The surface that the binder covers is almost entirely helical, mixing valines, leucines, alanines and a tryptophan with charged side chains, and it runs out into a short loop at the C-terminus. It belongs to a ribbon-helix-helix protein of the CopG family from Halobacteria. All structures and effects described here are computed predictions that have not been verified by measurement.

The target sequence is: MPTETVSERVHELAEHHDLDESVVIQQAVEAGVETLYRDMVVSRYLADEIAREEAVEQLGADVVNEVEIARDAVEDDVRWGLQA

The starting design, a helical minibinder of 94 residues, is: SDAELEAWLERKQDLVDIMEEAVEELPPSEEVEELEELAERLQGHIDEIRELREEGEPESAIRRVMVKLAEELLGAKDDPLFIYAYRELVRRRQ

Folding the sequences together gives this model.
């Protein structure tokens, strides 16, 4: 059962870090939600649904710069493929 | 030019390789499955362009497949997993 494998890992992490299992689960949920949320913010920025200032506030300037470079790379490859 | 097309194709092959690496490393999900399917379609377009070139097919036939490949990139441009793959592509080619 997949959930039993997760449970075994939670137990091992709790023992390694000297934490209650509930704390490990809480930290895992917070990390997972942050990842999903940041992905949502990237998508919204790329779709022009939020301003750059908001994206920088939520992701940091370094991440937004990387996203912009990647977006520009996609656009350049698309332009080349359509024009060449 | 042939050289420019080959460079473009090599860059697209690197992208597909990165996408496939990500699919292998990430937990299964609908988003990861979609990334894998996109990688397969991109690989198919790359292969088709190379086959058409080797067979001496007209430039118009090659260009049509290039357009299909470019349209796949355009359709995926807002997908965070796809953009993560492009971020890695840019890093590796720096």
């Amino acid at each position: 059962m997949p959930t039993e494998t997760v449970s075994e890992r939670v137990h091992e992490l709790a023992e390694h870090h000297d934490l209650d299992e509930s704390v490990v689960i809480q930290q895992a949920v917070e990390a997972g939600v942050e990842t999903l949320y940041r992905d949502m913010v990237v998508s919204r920025y790329l779709a022009d649904e939020i301003a750059r200032e908001e994206a920088v506030e939520q992701l940091g300037a370094d991440v937004v710069n990387e996203v912009e470079i990647a977006r520009d790379a996609v656009e350049d490859d698309v332009r080349w493929g359509l024009q060449a | 030019s042939d050289a420019e097309l080959e460079a473009w194709l090599e860059r697209k092959q690197d992208l597909v390789d990165i996408m496939e690496e990500a699919v292998e490393e990430l937990p299964p999900s609908e988003e990861v499955e979609e990334l894998e399917e996109l990688a397969e379609r991109l690989q198919g377009h790359i292969d088709e362009i190379r086959e058409l070139r080797e067979e001496g097919e007209p430039e118009s036939a090659i260009r049509r497949v290039m357009v299909k490949l470019a349209e796949e990139l355009l359709g995926a441009k807002d997908d965070p997993l796809f953009i993560y793959a492009y971020r890695e592509l840019v890093r590796r080619r720096q």

Each mutant is made from the best design so far and compared with it.

In the model, Tyr86→Phe moves binding sharply downward from that of the starting design. Tyr86, on the binder's fourth helix, rests against target Ala73 and Val74 and forms a hydrogen bond with target Asp77. Phenylalanine lacks only the hydroxyl, yet the mutant cannot be placed reliably on the target. This suggests that the bond to the carboxylate helps to position the binder, and tyrosine is retained.

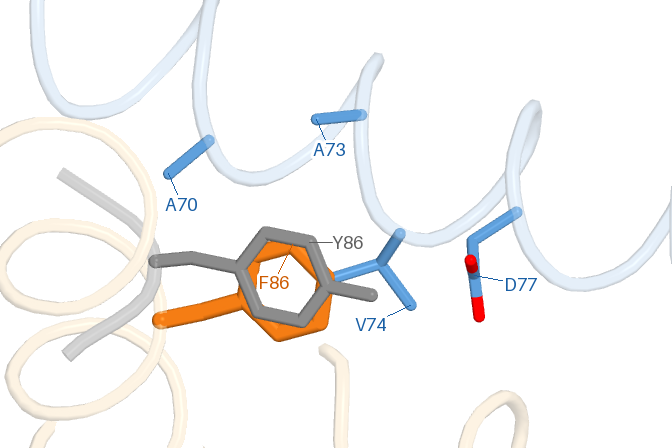
Tyr86→Phe beside target Ala70, Ala73, Val74 and Asp77, with the old side chain in gray, the new one in orange and target residues in blue. Each close-up shows one of several predicted models, with close polar atoms joined by dashes; a bond that most other predictions lack is treated as absent in the text.

Predicted affinity for the Glu4→Leu mutant stays about the same. Glu4, in the binder's first helix, lies against target Trp80, and leucine does likewise. A more hydrophobic partner for the indole ring seems to add little to what the methylene groups of glutamate already supply, and the mutation is set aside.

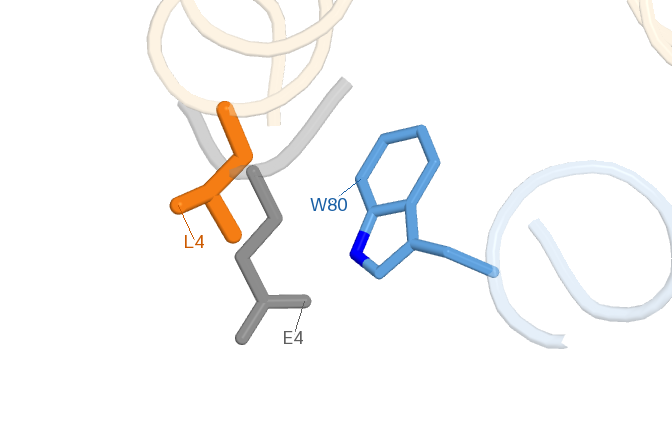
Glu4→Leu next to target Trp80.

According to the calculations, Met66→Arg appears to boost binding. Methionine, on the binder's third helix, contacts only target Trp80. Arginine keeps that contact and extends to target Gly81 and Gln83, forming hydrogen bonds with their backbone. Its long stem can lie along the ring while its guanidinium group serves carbonyls left free at the end of a helix. This apparently outweighs the losses nearby: binder Arg63 gives up its bonds to the backbone of target Gln83 and Ala84, and binder Leu73 leaves target Val78. The mutant becomes the best design so far.

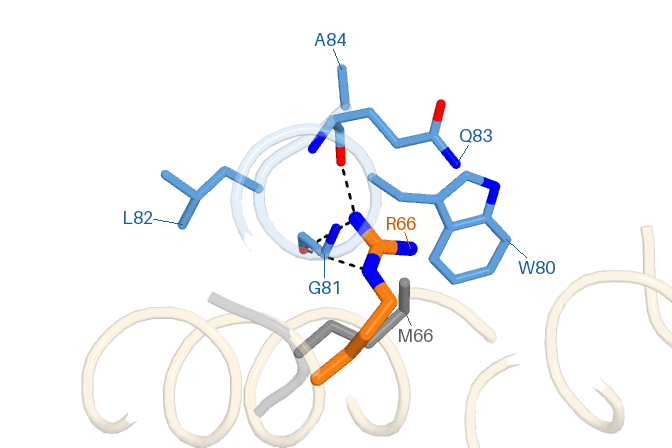
Met66→Arg with the target stretch from Trp80 to Ala84.

For Glu57→Ala, the predicted outcome is essentially no change in affinity. The position lies in a binder loop, where neither side chain has a lasting contact with the target. Binder Asp78 gains a contact with target Leu46, without evident benefit, and the mutation is not kept.

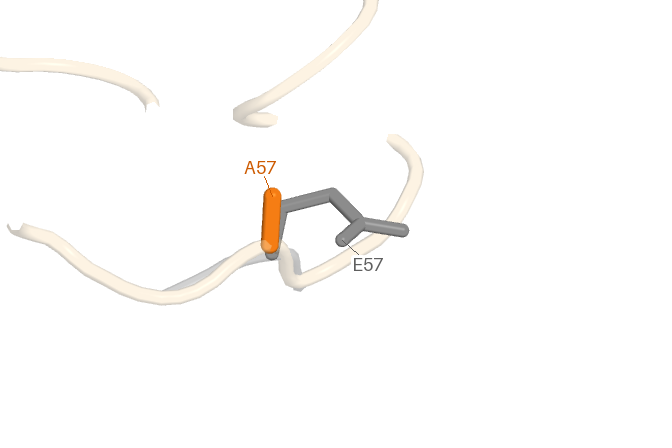
Glu57→Ala, with no target residue close enough to be drawn.

Modelled binding after Leu42→Ile moves neither up nor down to any clear degree. Neither isomer engages the target from this site on the binder's second helix, so shifting the branch point presumably leaves the interface undisturbed. Leucine stays.

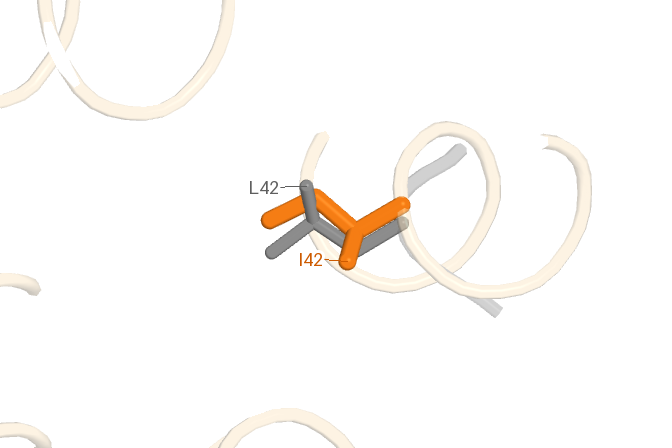
Leu42→Ile, with no target residue within drawing distance.

The computed affinity of the Glu4→Val mutant remains level with that of the best design so far. Valine touches target Trp80, just as glutamate and leucine do. This binder position thus seems indifferent to charge and to modest changes in shape, and Glu4 is left in place.

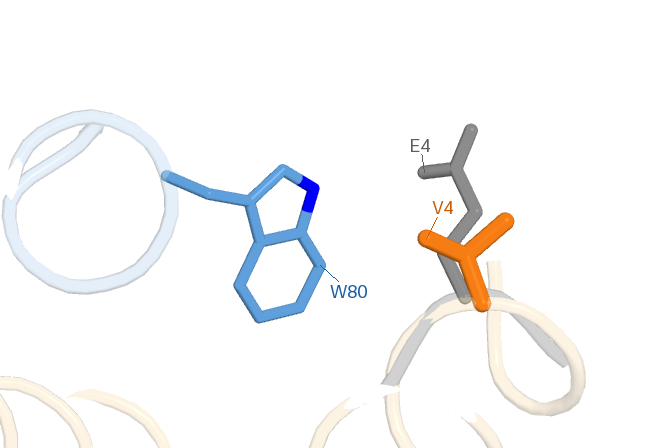
Glu4→Val beside target Trp80.

In the predictions, Arg87→Trp appears to strengthen binding. Arginine, on the binder's fourth helix, forms a salt bridge with target Glu66 and lies against that residue, Val67 and Ala70. Tryptophan instead covers target Glu66 and Ile69. Around it, binder Ile83 gains target Val67 and Ala70, and binder Asp78 reaches target Leu46, while binder Val90 loses target Ile69 and binder Arg91 loses its salt bridge to target Glu66. The likely reading is that this largely aliphatic patch rewards nonpolar packing more than charge pairing. The best design so far now carries Met66→Arg + Arg87→Trp.

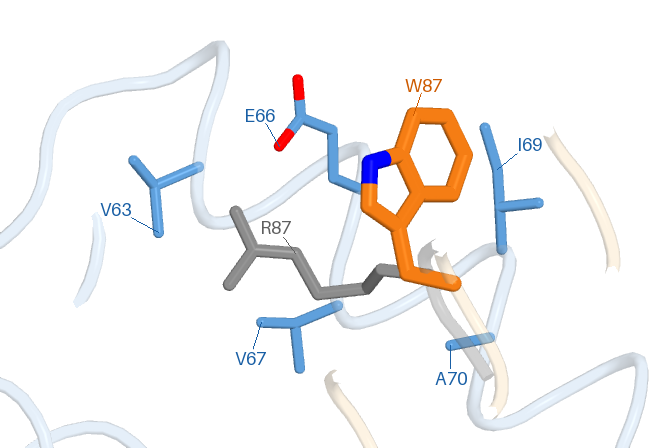
Arg87→Trp among target Val63, Glu66, Val67, Ile69 and Ala70.

For Arg66→Asn, the expected result is a loss of affinity. Asparagine only grazes target Trp80 and Gly81, and it makes none of arginine's hydrogen bonds to the backbone of target Gly81 and Gln83. Binder Glu4 also parts from target Trp80, and binder Trp8 loses its bond to the backbone of target Asp77. Polarity without reach appears insufficient here, so arginine is retained.

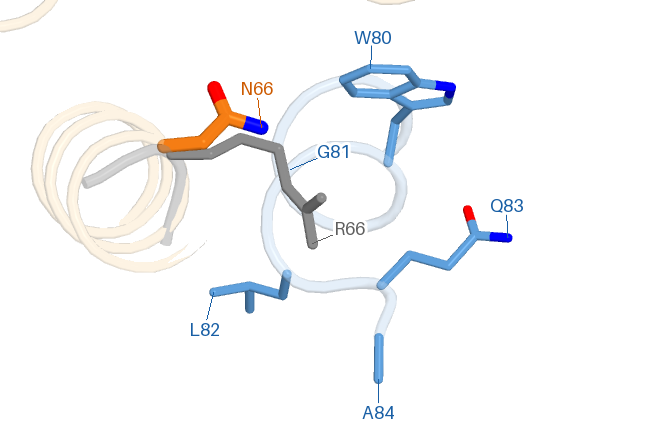
Arg66→Asn with target residues Trp80 through Ala84.

The model has binding fall steeply after Ala70→Met. Ala70 of the binder's third helix sits against target Gly81 and Leu82, whereas the mutant yields no dependable arrangement of the complex. Because glycine has no side chain, a facing helix can approach it very closely, and there is probably room for a methyl group but little more. Alanine stays.

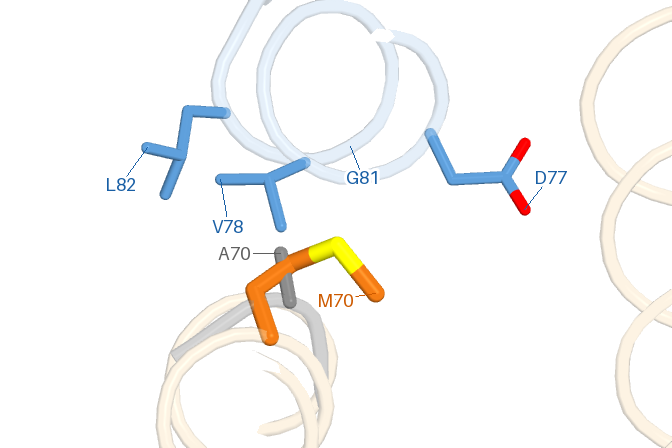
Binder Ala70→Met opposite target Asp77, Val78, Gly81 and Leu82.

Predicted affinity for Glu57→Ala, now made in the design containing Trp87, is again about unchanged. The binder's loop residue has no persistent partner on the target before or after the mutation, which is not carried forward.

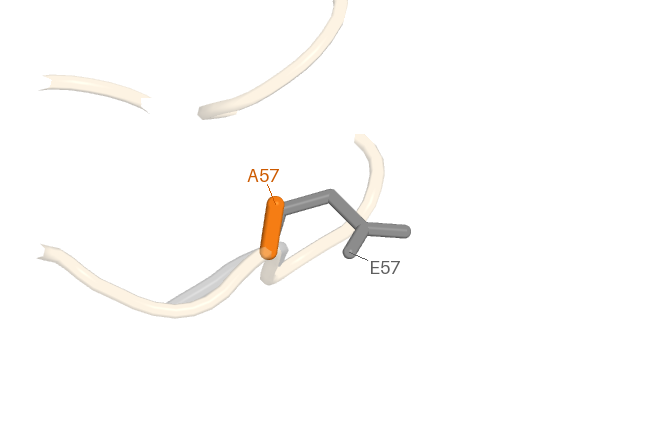
Glu57→Ala, shown without target residues because none lies near enough.

By the calculations, Arg11→Val appears to compromise binding. Arg11 reaches from the binder's first helix to form a salt bridge with target Asp77, while the short, uncharged valine has no stable contact with the target. The contact of binder Glu4 with target Trp80 and the bond from binder Trp8 to the backbone of target Asp77 also disappear. The salt bridge may therefore help to seat this whole helix, and Arg11 is kept.

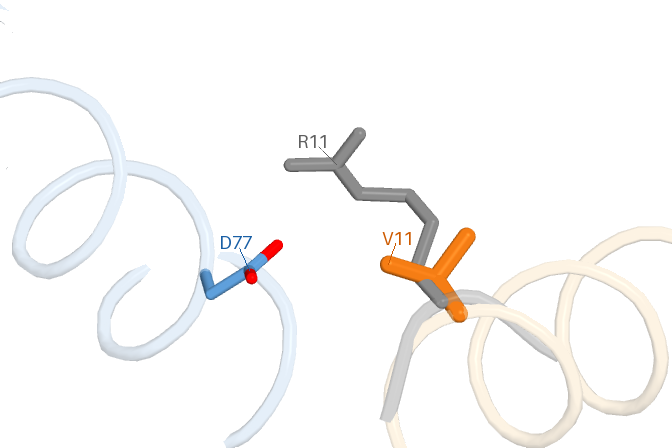
Arg11→Val near target Asp77.

With Pro80→Tyr, the prediction is no appreciable change in affinity. Proline, at the start of the binder's fourth helix, meets target Asp39, Val42 and Ser43, of which tyrosine keeps only Asp39. Binder Ile83 shifts from target Val67 and Ala70 to Arg71, and binder Trp87 leaves target Ile69. The contacts do not explain why these losses are tolerated. Proline remains.

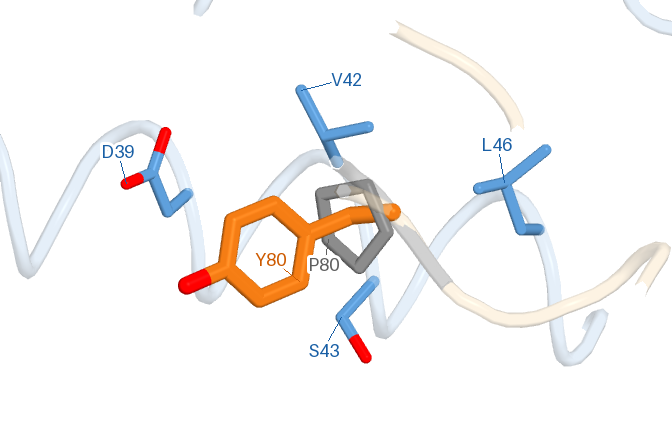
Pro80→Tyr with target Asp39, Val42, Ser43 and Leu46.

After Ile83→Thr, modelled binding drops far below that of the best design so far. From the binder's fourth helix, isoleucine spans target Leu46, Val67 and Ala70, but the smaller, polar threonine touches only Leu46. The interface rearranges: binder Trp87 picks up target Val63 and Val67, and binder Val90 meets target Ala70, while binder Asp78 loses target Leu46 and binder Pro80 loses target Asp39 and Val42. Isoleucine probably fills a hydrophobic space that threonine cannot, and it is retained.

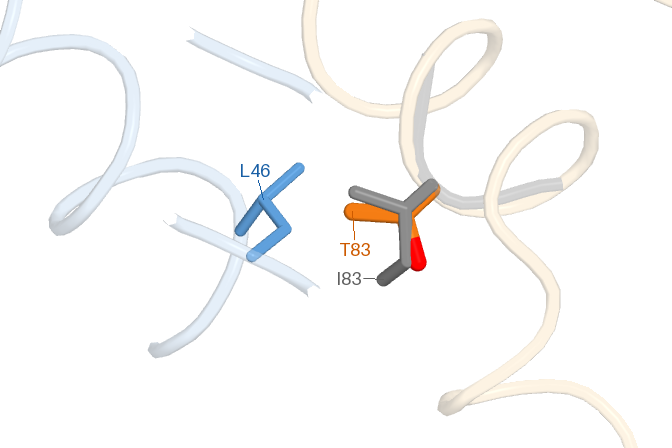
Ile83→Thr beside target Leu46, with the old binder laid onto the new pose.

Expected affinity for the Tyr84→Phe mutant holds roughly steady. Tyr84, also on the binder's fourth helix, lies against target Asp39 and Val42 and forms a hydrogen bond with Asp39. Phenylalanine contacts target Arg38 and Val42 instead, and binder Tyr86 loses its packing against target Asp77. Unlike the hydroxyl of Tyr86, this one seems dispensable, although its removal brings no advantage and is not adopted.

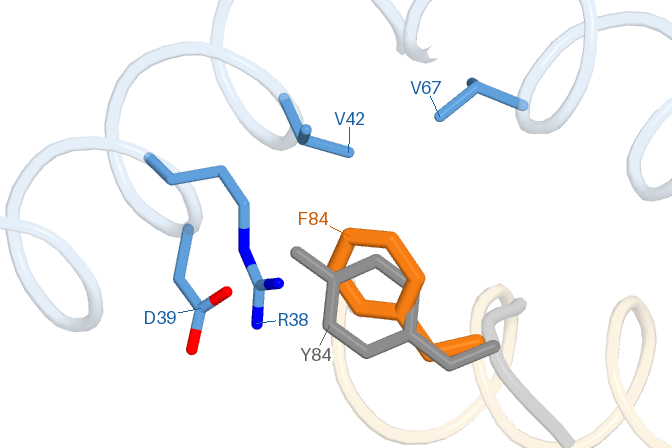
Tyr84→Phe among target Arg38, Asp39, Val42 and Val67.

In the calculations, Lys12→His appears to be neutral. Lysine, on the binder's first helix, both touches target Asp77 and forms a salt bridge with it. Histidine keeps the contact without the bridge, and binder Leu73 also comes against that aspartate. With binder Arg11 still available to pair with the carboxylate, the lysine's charge may be redundant. The best design so far is unchanged.

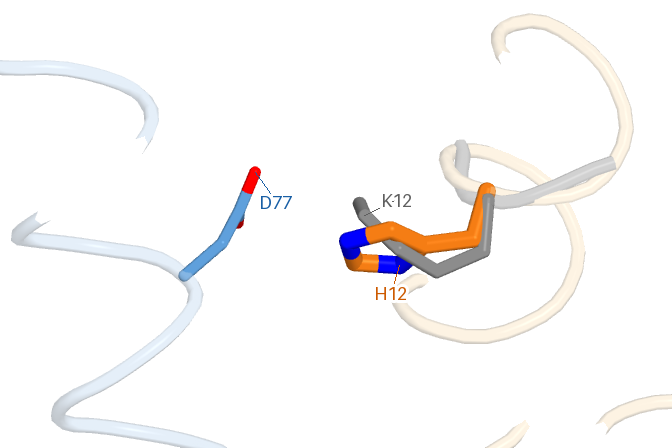
Lys12→His next to target Asp77.

For Tyr84→Val, the computed outcome is a large loss of affinity. Valine still touches target Asp39 and Val42 but cannot form the hydrogen bond. Since phenylalanine also lacks that bond and is tolerated, the missing aromatic ring is the likelier cause. The disturbance spreads widely: binder Pro80 and Ile83 gain target Leu46 and Val74, respectively, and binder Trp8 switches its bond from the backbone to the side chain of target Asp77. Binder Arg11 loses its salt bridge to that aspartate, and binder Glu4 leaves target Trp80. Tyrosine stays.

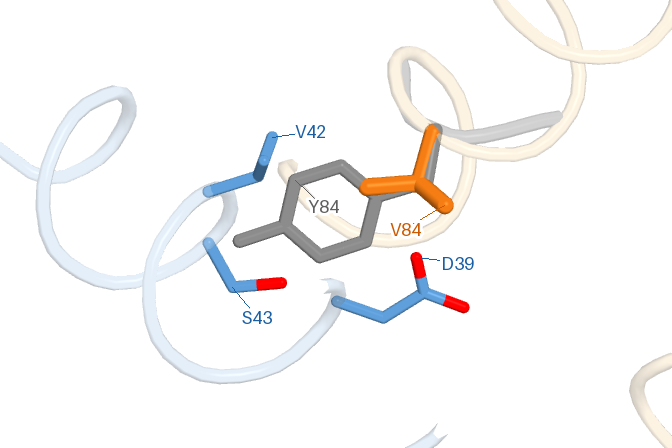
Tyr84→Val with target Asp39, Val42 and Ser43, the old binder superimposed on the new pose.

According to the model, Lys77→Leu moves binding in neither direction. Lysine, at the end of the binder's third helix, only brushes target Leu46 and Val74, whereas leucine settles against target Arg71 and Val74. A backbone hydrogen bond appears between binder Asp78 and target Ser43, but binder Tyr86 loses its packing against target Asp77. These changes may roughly cancel, and the mutation is not kept.

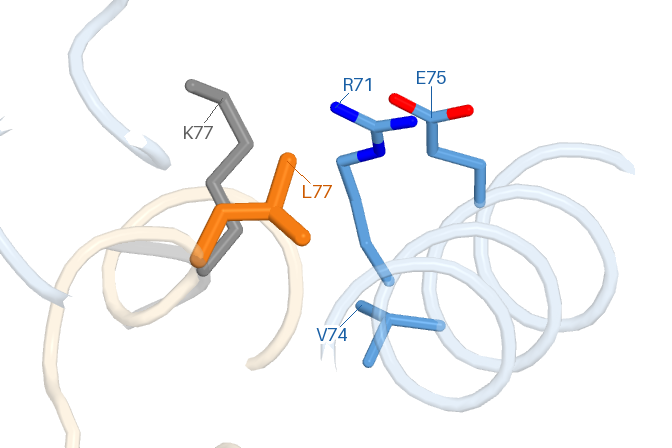
Lys77→Leu near target Arg71, Val74 and Glu75.

Predicted affinity for the Ala70→Leu mutant goes down sharply. Leucine keeps alanine's contacts with target Gly81 and Leu82 and adds target Val78. However, binder Leu5 loses target Trp80, and binder Trp8 leaves target Gly81 and trades the backbone of target Asp77 for its side chain. As with methionine, the extra bulk probably prevents the helices from closing together, so a contact gained locally costs others nearby. Alanine is retained.

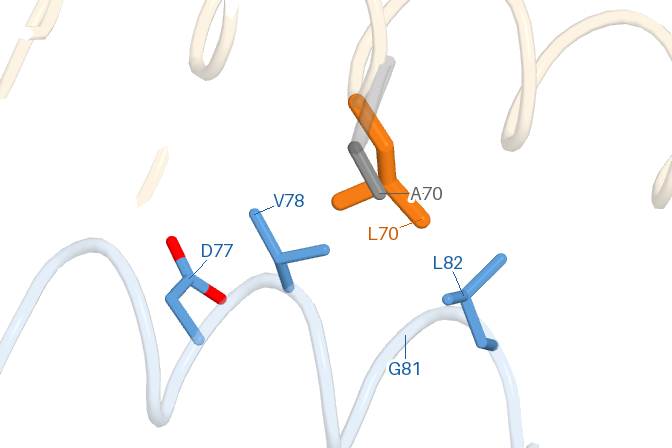
Binder Ala70→Leu facing target Asp77, Val78, Gly81 and Leu82.

The best design overall is Met66→Arg + Arg87→Trp. It is predicted to bind far better than the starting design, and its interface is modelled with confidence.

Its sequence is: SDAELEAWLERKQDLVDIMEEAVEELPPSEEVEELEELAERLQGHIDEIRELREEGEPESAIRRVRVKLAEELLGAKDDPLFIYAYWELVRRRQ

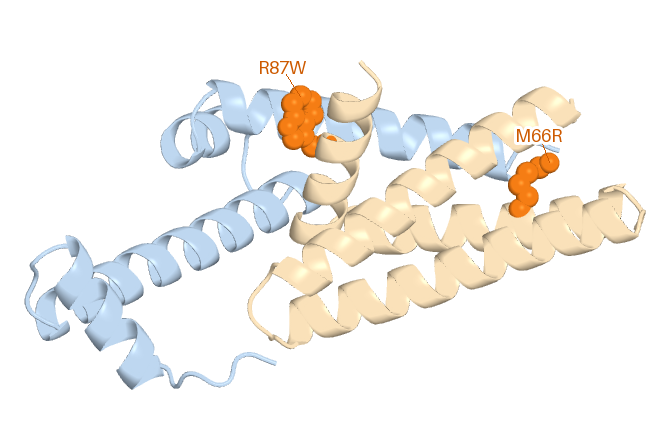
The whole final complex, with the target in pale blue, the binder in pale orange and the side chains that differ from the start, Arg66 and Trp87, as orange spheres.

At the target's C-terminal end, the predictions favor a close fit secured by well-placed polar groups. Binder position 66 is best served by a long hydrogen-bond donor, arginine, that covers target Trp80 and reaches the backbone beyond it. Binder position 70, facing target Gly81, calls for a small residue such as alanine. Target Asp77 is best met by the charge of binder Arg11 and the hydroxyl of binder Tyr86, with binder Trp8 bonded to its backbone.

Along the binder's fourth helix, the predictions favor substantial nonpolar side chains: isoleucine at 83 against target Leu46, Val67 and Ala70, an aromatic ring at 84 over target Val42, and tryptophan at 87 against target Glu66 and Ile69, even at the expense of salt bridges. The substitutions examined at binder positions 4, 12, 42, 57, 77 and 80 make little predicted difference. The changes to avoid in the binder are added bulk at 70, a short side chain at 11, 66 or 84, a small polar residue at 83, and removal of the hydroxyl at 86.